The target is the toxin RelG from Actinomycetes.

Target sequence: MSELPWKVELTPGARRDLGRLPENVAWAAMTFVTERLPVNPYRIGKPLNDPYAHLRSARMGHYRVLYRIDEDRGAVYVVAIRPRSDVYGIH

Starting binder, a nanobody numbered sequentially along its chain: QVQLQESGGGLVQAGGSLRLSCAVSGSTSGITIVGWYRQAPGKQREFVASISYLDLTIYRDSVKGRFTISRDNAKNTVYLQMNSLKPEDTAVYYCNAKKRVSRNSADADDYWGQGTQVTVSS

Modelled complex:
């Protein structure tokens, strides 16, 4: 029984990232993780390069949403929401 | 159909507090985001705060730290706690709910309440 194909969970770090976003970006991020990500997480983003290919990145304007898919649990874990120019974040 | 009923508005002195309630009823399965908007006379409606079914919250910058949105799933009700009210918060406050069109779609329908008046006197 599932309301959506995928459950979504956010790490404490991802929740902090969202709380730091400007109002309009925070709205876009909440809409993305609530409405779009759980529909088809394989389609909406791309895997990172090896050895991090279990993590995926989806573009959201000037930001990216980093997440991983857990097939066994039917869940998507959002790990970060960062500017696309952020070279020090997880990829 | 989704019905939204706002309550808790009224007249309050600047610096005071009010708690708005939005009771959500009807066909509520698929509601993903509930939020508050406001409209003052002669102005466009503006976003105030929203909460998703993941308990993610977003606030208009001008109300951050003063307003808190929350929900009580047992009562199907979303609250807006408004503290440190200012005359510029005077408006009709509207509840909005976004309901997903289908389980496999990101498209959503918007449902609106009738609004509740908040008046903050100096």
């Amino acid at each position: 029984m599932s309301e959506l194909p995928w459950k979504v969970e956010l790490t404490p770090g991802a929740r902090r990232d969202l709380g730091r976003l400007p109002e309009n970006v925070a709205w876009a991020a909440m809409t993305f993780v609530t409405e779009r990500l759980p529909v088809n997480p394989y389609r909406i983003g791309k895997p990172l390069n090896d050895p991090y290919a279990h993590l995926r990145s989806a573009r959201m304007g000037h930001y990216r949403v980093l997440y991983r898919i857990d097939e066994d649990r039917g869940a998507v874990y959002v790990v970060a929401i960062r500017p696309r120019s952020d070279v020090y974040g997880i990829h | 159909q989704v019905q939204l009923q706002e309550s808790g508005g009224g007249l309050v002195q600047a610096g005071g507090s009010l708690r708005l309630s939005c009771a959500v009823s009807g066909s509520t399965s698929g509601i993903t985001i509930v939020g508050w908007y406001r409209q003052a006379p002669g102005k466009q409606r503006e976003f105030v705060a929203s909460i998703s079914y993941l308990d993610l919250t977003i606030y208009r910058d001008s109300v951050k730290g003063r307003f808190t949105i929350s929900r009580d799933n047992a009562k199907n009700t979303v609250y807006l706690q408004m503290n440190s009210l200012k005359p510029e918060d005077t408006a009709v406050y509207y509840c909005n709910a976004k309901k997903r069109v289908s389980r496999n779609s990101a498209d959503a329908d918007d449902y609106w309440g009738q609004g509740t008046q908040v008046t903050v006197s100096s």

All structures and binding outcomes here are computed predictions, and none comes from a measurement.

Is the mutant with tyrosine in place of the binder's Asn104, in CDR3, predicted to have higher, lower or unchanged affinity for RelG?

Result: Higher, so it becomes the parent, the best design so far. Asn104 only grazes the target's Pro5 and Val39, and tyrosine only grazes Val39. The benefit may be indirect: the binder's Arg103 gains a hydrogen bond to the backbone of RelG's Glu3, and the binder's Ala106 now rests against RelG's Glu35.

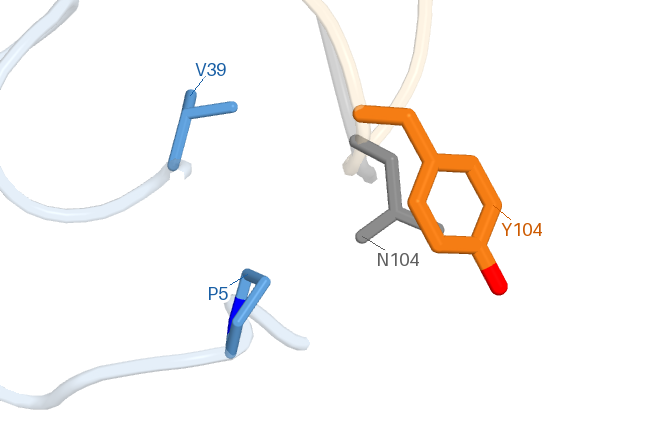
Tyrosine in place of Asn104, with the old side chain gray, the new one orange, and the target's Pro5 and Val39 blue. The close-ups each come from a single predicted structure, whose polar contacts are dashed; some don't hold up in repeat predictions, and the text doesn't count them.

Is the mutant with phenylalanine in place of the binder's Ile58, in CDR2, expected to keep, gain or lose binding?

Result: It is expected to lose a great deal, and the parent stays. Ile58 sits against the target's Leu18, Ala26 and Met30, a nonpolar patch formed by helical residues. With phenylalanine, the complex cannot be modelled reliably. A rigid ring is probably too bulky for the space that isoleucine fills.

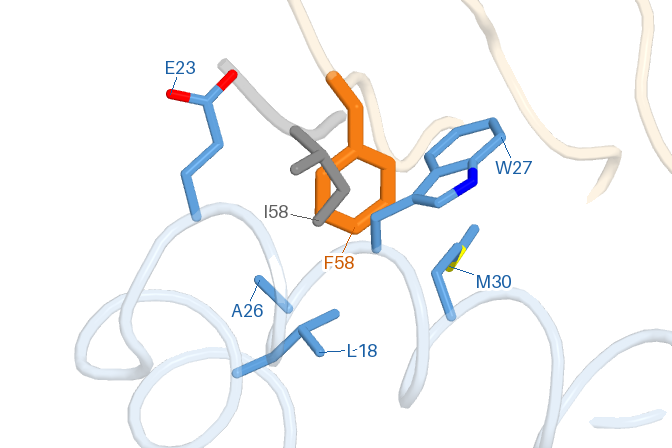
Phenylalanine in place of Ile58, with the target's Leu18, Ala26, Trp27 and Met30.

With tyrosine in place of the binder's Ser52, in CDR2, how does predicted binding compare with the parent's?

Result: It is far worse, and the substitution is dropped. The small serine lies against the target's Met30 and Thr34, whereas the tyrosine mutant finds no dependable binding arrangement. There may be too little room for so large a side chain.

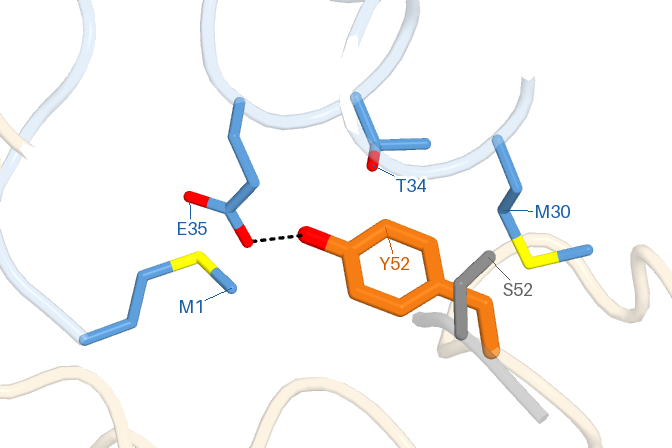
Tyrosine in place of Ser52, with the target's Met30, Thr34 and Glu35.

Would you class histidine in place of the binder's Tyr59, in CDR2, as affinity-enhancing, affinity-reducing or neutral?

Result: Neutral in the prediction, so Tyr59 stays. Either ring merely brushes the target's Glu23, which suggests that this position contributes little. A new hydrogen bond from the binder's Ser29 to RelG's Glu3 brings no clear benefit.

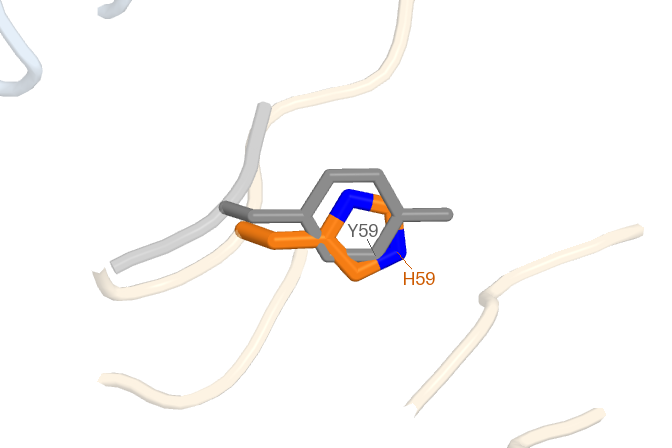
Histidine in place of Tyr59, with no target residue near enough to be drawn.

Should the mutant with histidine in place of the binder's Ser52 keep, gain or lose binding?

Result: It is predicted to keep it, and the parent is unchanged. Histidine, smaller than tyrosine, preserves serine's contacts with the target's Met30 and Thr34. However, the binder's Thr32 loses its hydrogen bond and packing with RelG's Glu35, and the binder's Ile33 leaves Thr34. Meanwhile the binder's Asp61 and Lys64 gain hydrogen bonds to the target backbone at Glu23 and Leu21, which may offset those losses.

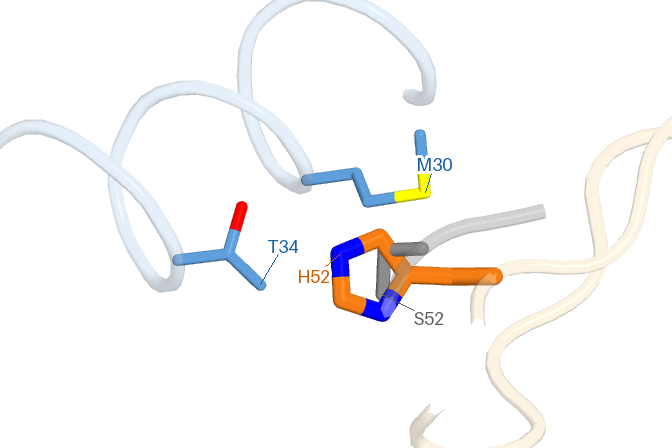
Histidine in place of Ser52, with the target's Met30 and Thr34.

With arginine in place of the binder's Lys98, in CDR3, how does the mutant compare with the parent?

Result: It is predicted to bind better and becomes the new parent. Lysine lies against the target's Trp27. Arginine keeps that contact and adds a salt bridge to the target's Glu35, plausibly because its longer reach and broad charged tip can serve both partners. The binder's Ile33 also shifts from RelG's Thr34 to Thr31. The gain comes even though the binder's Arg100 gives up its own salt bridge to Glu35 and the binder's Ala106 loses contact with that glutamate.

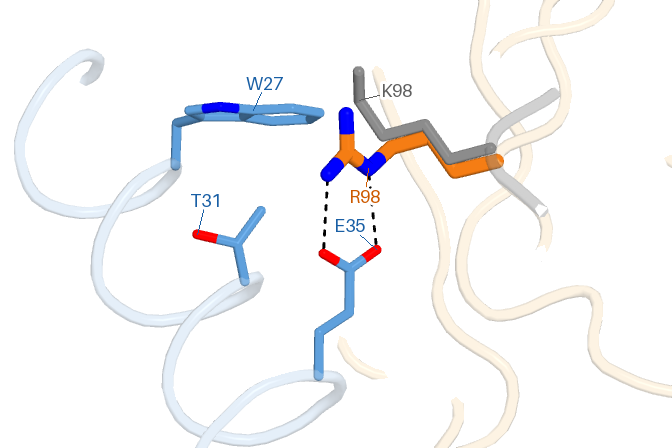
Arginine in place of Lys98, with the target's Trp27, Thr31 and Glu35.

Does aspartate in place of the binder's Tyr104 enhance predicted affinity, reduce it or leave it alone?

Result: It leaves it about the same, and Tyr104 is retained. In the present parent, tyrosine packs against Glu3 and Leu4 in the target's N-terminal loop, while aspartate just skims Val39. Losing the ring costs little, so that packing seems dispensable, and the earlier gain at this position cannot simply be credited to aromatic bulk.

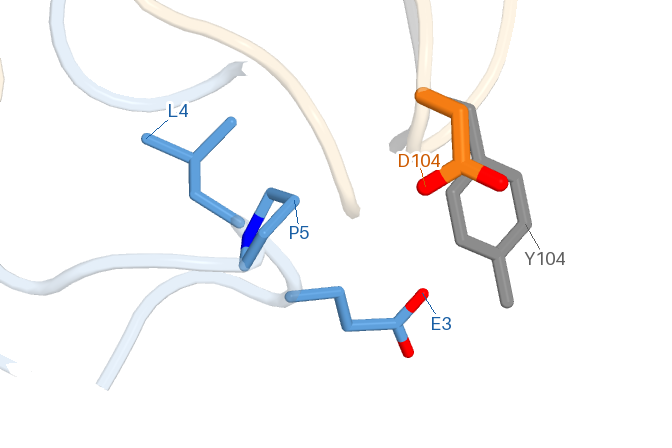
Aspartate in place of Tyr104, with the target's Glu3, Leu4 and Pro5.

Is binding likely to be kept, gained or lost with lysine in place of the binder's Ala106, in CDR3?

Result: A loss is predicted, so alanine stays. Its methyl group rests against the target's Arg36. Lysine gives up that packing and brings a positive charge close to the positive arginine, making repulsion a likely cause.

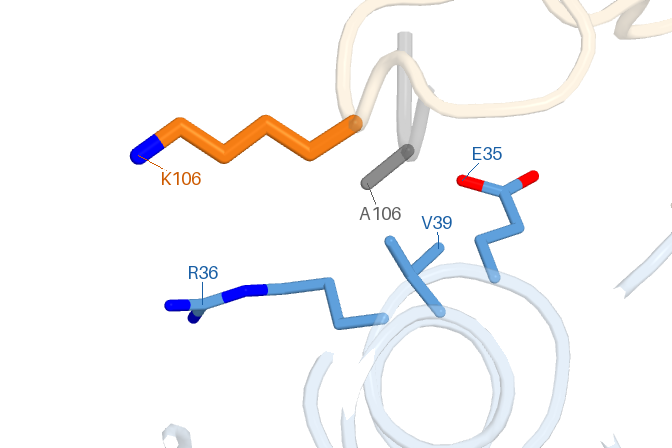
Lysine in place of Ala106, with the target's Glu35, Arg36 and Val39.

Now that the parent carries Arg98, how does a mutant with tyrosine in place of the binder's Ser52 compare with it?

Result: Predicted binding is far worse, and serine is kept. Serine still touches the target's Met30 and Thr34, and tyrosine again yields no trustworthy model of the complex. The apparent crowding persists with either lysine or arginine at binder position 98.

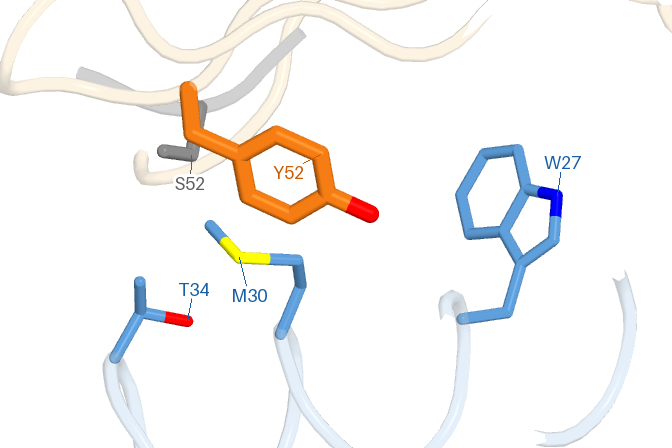
Tyrosine in place of Ser52, with the target's Trp27, Met30 and Thr34.

In this same parent, is histidine in place of the binder's Ser52 affinity-enhancing, affinity-reducing or neutral?

Result: Strongly affinity-reducing in the prediction, so it is discarded. As before, histidine contacts the target's Met30 and Thr34, the binder's Thr32 loses Glu35, and the binder's Asp61 and Lys64 gain hydrogen bonds to the target backbone. This time the binder's Ile33 loses Thr31, and its Ser50 picks up Trp27. Histidine may disturb the fit that arrived with Arg98, although such similar contact changes do not fully explain the different outcome. A substitution tolerated in one parent can be costly in the next.

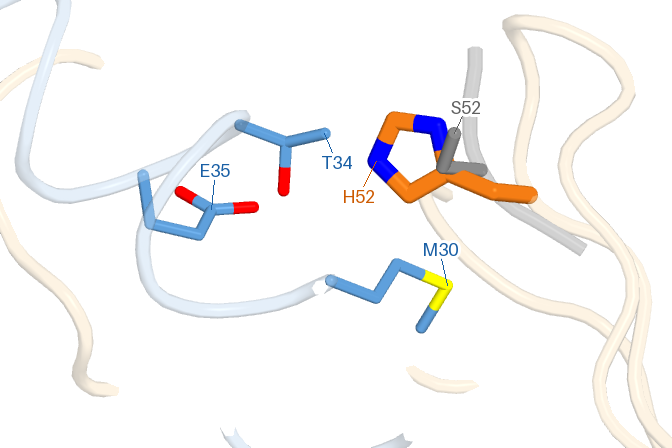
Histidine in place of Ser52, with the target's Met30, Thr34 and Glu35.

Would you expect the mutant with phenylalanine in place of the binder's Tyr104 to keep, gain or lose binding?

Result: It is modelled as keeping it, and the parent stands. Without the hydroxyl, the ring still meets the target's Glu3 but no longer Leu4. Since aspartate is also tolerated here, neither the hydroxyl nor the ring appears essential.

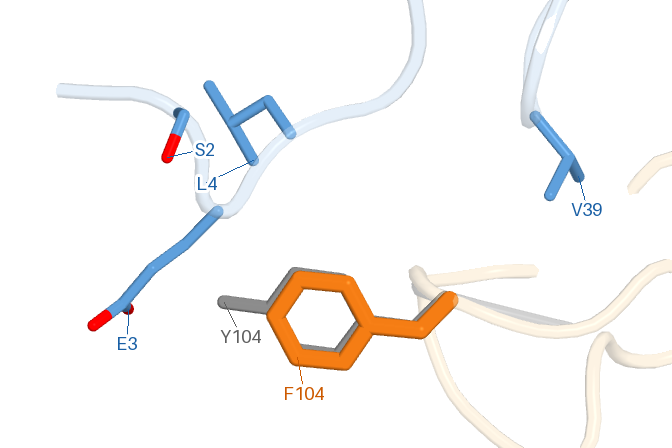
Phenylalanine in place of Tyr104, with the target's Glu3, Leu4 and Val39.

With valine in place of the binder's Ile33, in CDR1, how does binding compare with the parent's?

Result: It is predicted to be far worse, so isoleucine remains. Ile33 spans Trp27, Met30 and Thr31 on one face of a target helix. Valine, just one carbon smaller, reaches only Met30. The binder's Ser52 also loses RelG's Thr34, which the binder's Leu54 picks up. Isoleucine's extra length seems necessary to fill this nonpolar site.

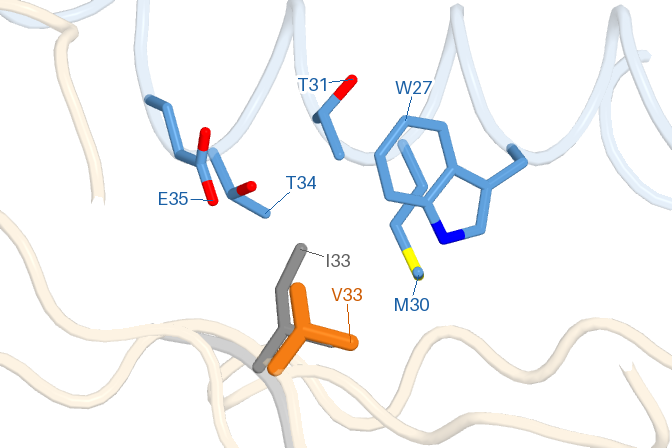
Valine in place of Ile33, with the target's Trp27, Met30 and Thr31.

Would you class alanine in place of the binder's Leu56, in CDR2, as raising, lowering or preserving affinity?

Result: Lowering, by prediction, and Leu56 is kept. Leucine packs against the target's Leu10, Arg15 and Met30, linking a strand to the helices. Alanine makes only glancing contact with these and with Leu18, probably leaving a hydrophobic gap. The neighboring binder residue Leu54 gains contact with RelG's Leu10 and Thr34, but evidently cannot make up the loss.

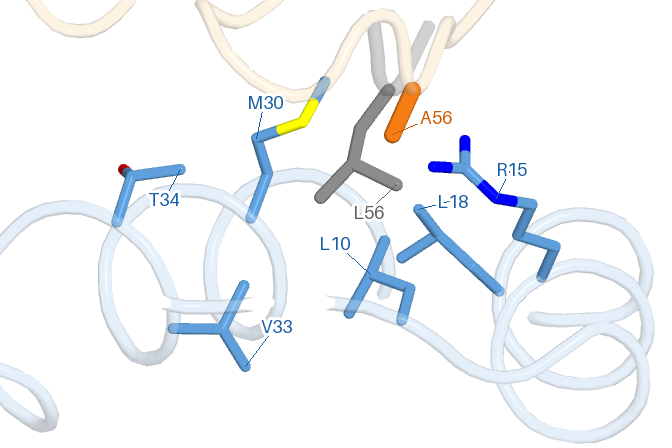
Alanine in place of Leu56, with the target's Leu10, Arg15, Leu18 and Met30.

Is the mutant with tyrosine in place of the binder's Ile33 expected to keep, gain or lose binding?

Result: A large loss is expected, and the parent is unchanged. Tyrosine retains the target's Trp27 and Met30 but misses Thr31. The binder's Arg98 also stops packing against Trp27, and its Ser52 leaves Thr34, despite new packing by Ser50 on Trp27 and Arg98 on Glu35. With both a smaller and a larger residue faring badly, position 33 appears to need a precise shape.

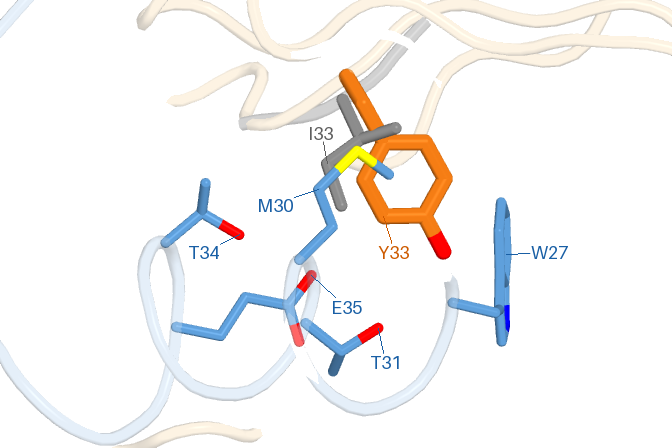
Tyrosine in place of Ile33, with the target's Trp27, Met30 and Thr31.

With histidine in place of the binder's Arg100, in CDR3, how does the mutant compare with the parent?

Result: It is predicted to bind comparably, so Arg100 stays. Arginine donates hydrogen bonds to the target backbone at Thr34 and Glu35. Histidine trades these for packing against RelG's Glu3 and Leu4, while the binder's Ile33 gains contact with Glu35. With Arg98 supplying the salt bridge, a positive charge here may be optional.

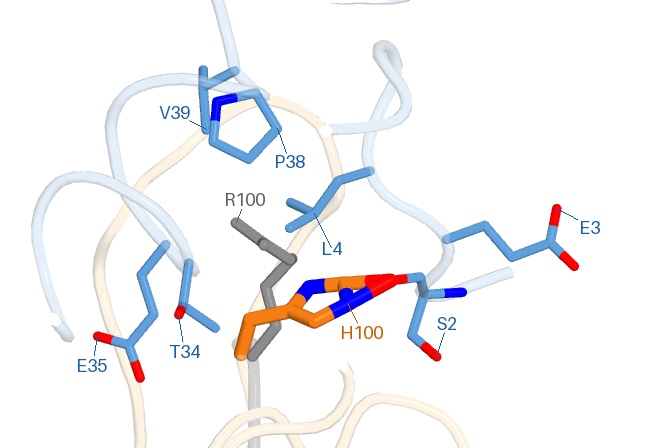
Histidine in place of Arg100, with the target's Glu3, Leu4, Thr34 and Glu35.

Is tyrosine in place of the binder's Arg98 affinity-enhancing, affinity-reducing or neutral?

Result: The prediction is a steep reduction, and arginine is retained. The uncharged ring cannot form the salt bridge to the target's Glu35 and hardly reaches either it or Trp27. The binder's Ile33 loses RelG's Thr31 as well. The binder's Arg100 recovers its salt bridge to Glu35 without rescuing the mutant, suggesting that position 98 itself needs a long, flexible, positive side chain.

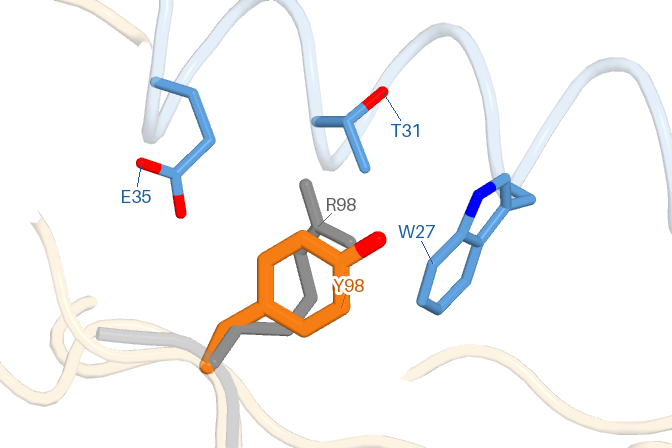
Tyrosine in place of Arg98, with the target's Trp27, Thr31 and Glu35.

Is the mutant with valine in place of the binder's Ala108, in CDR3, likely to keep, gain or lose binding?

Result: It is predicted to gain, and the substitution is carried forward. Alanine scarcely reaches the target's Glu35, whereas valine packs against it. The extra methyl groups probably fill a small gap beside the glutamate, and no other contact changes.

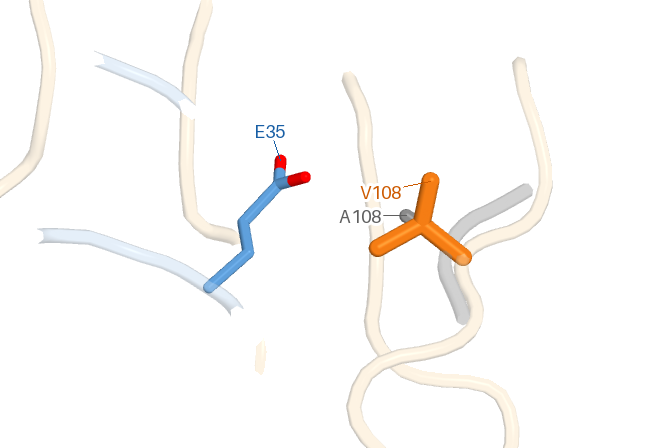
Valine in place of Ala108, with the target's Glu35.

The best design overall combines Arg98, Tyr104 and Val108. It is predicted to bind far better than the starting nanobody, and its interface is modelled with confidence.

Final sequence: QVQLQESGGGLVQAGGSLRLSCAVSGSTSGITIVGWYRQAPGKQREFVASISYLDLTIYRDSVKGRFTISRDNAKNTVYLQMNSLKPEDTAVYYCNARKRVSRYSADVDDYWGQGTQVTVSS

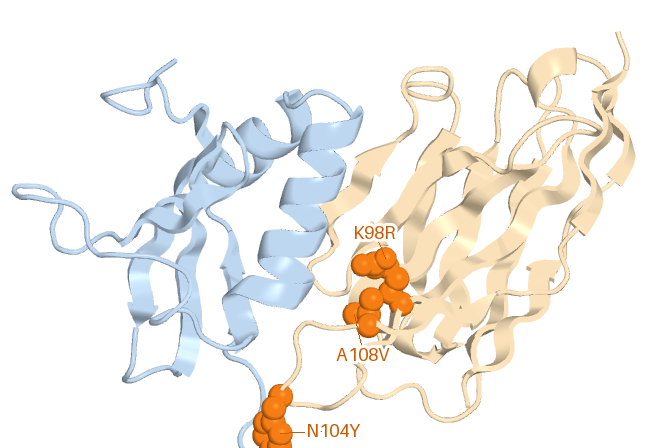
The whole final complex, with the target pale blue, the binder pale orange and the side chains that differ from the start as orange spheres.

The predictions favor a binder that covers RelG's helical face around Trp27, Met30, Thr31 and Thr34 with closely fitted aliphatic side chains. That means isoleucine at binder positions 33 and 58, leucine at 56 reaching toward the target's Leu10, and a small serine at 52. At the target's Glu35, they favor a salt bridge from the binder's Arg98, which also lies against Trp27, and packing from Val108. Binder positions 59, 100 and 104 tolerate the alternatives tried, although tyrosine is preferred to the original asparagine at 104.

In the binder, the predictions argue against rings at 33, 52, 58 or 98, against shortening Ile33 or Leu56, and against a positive charge at 106, beside the target's Arg36.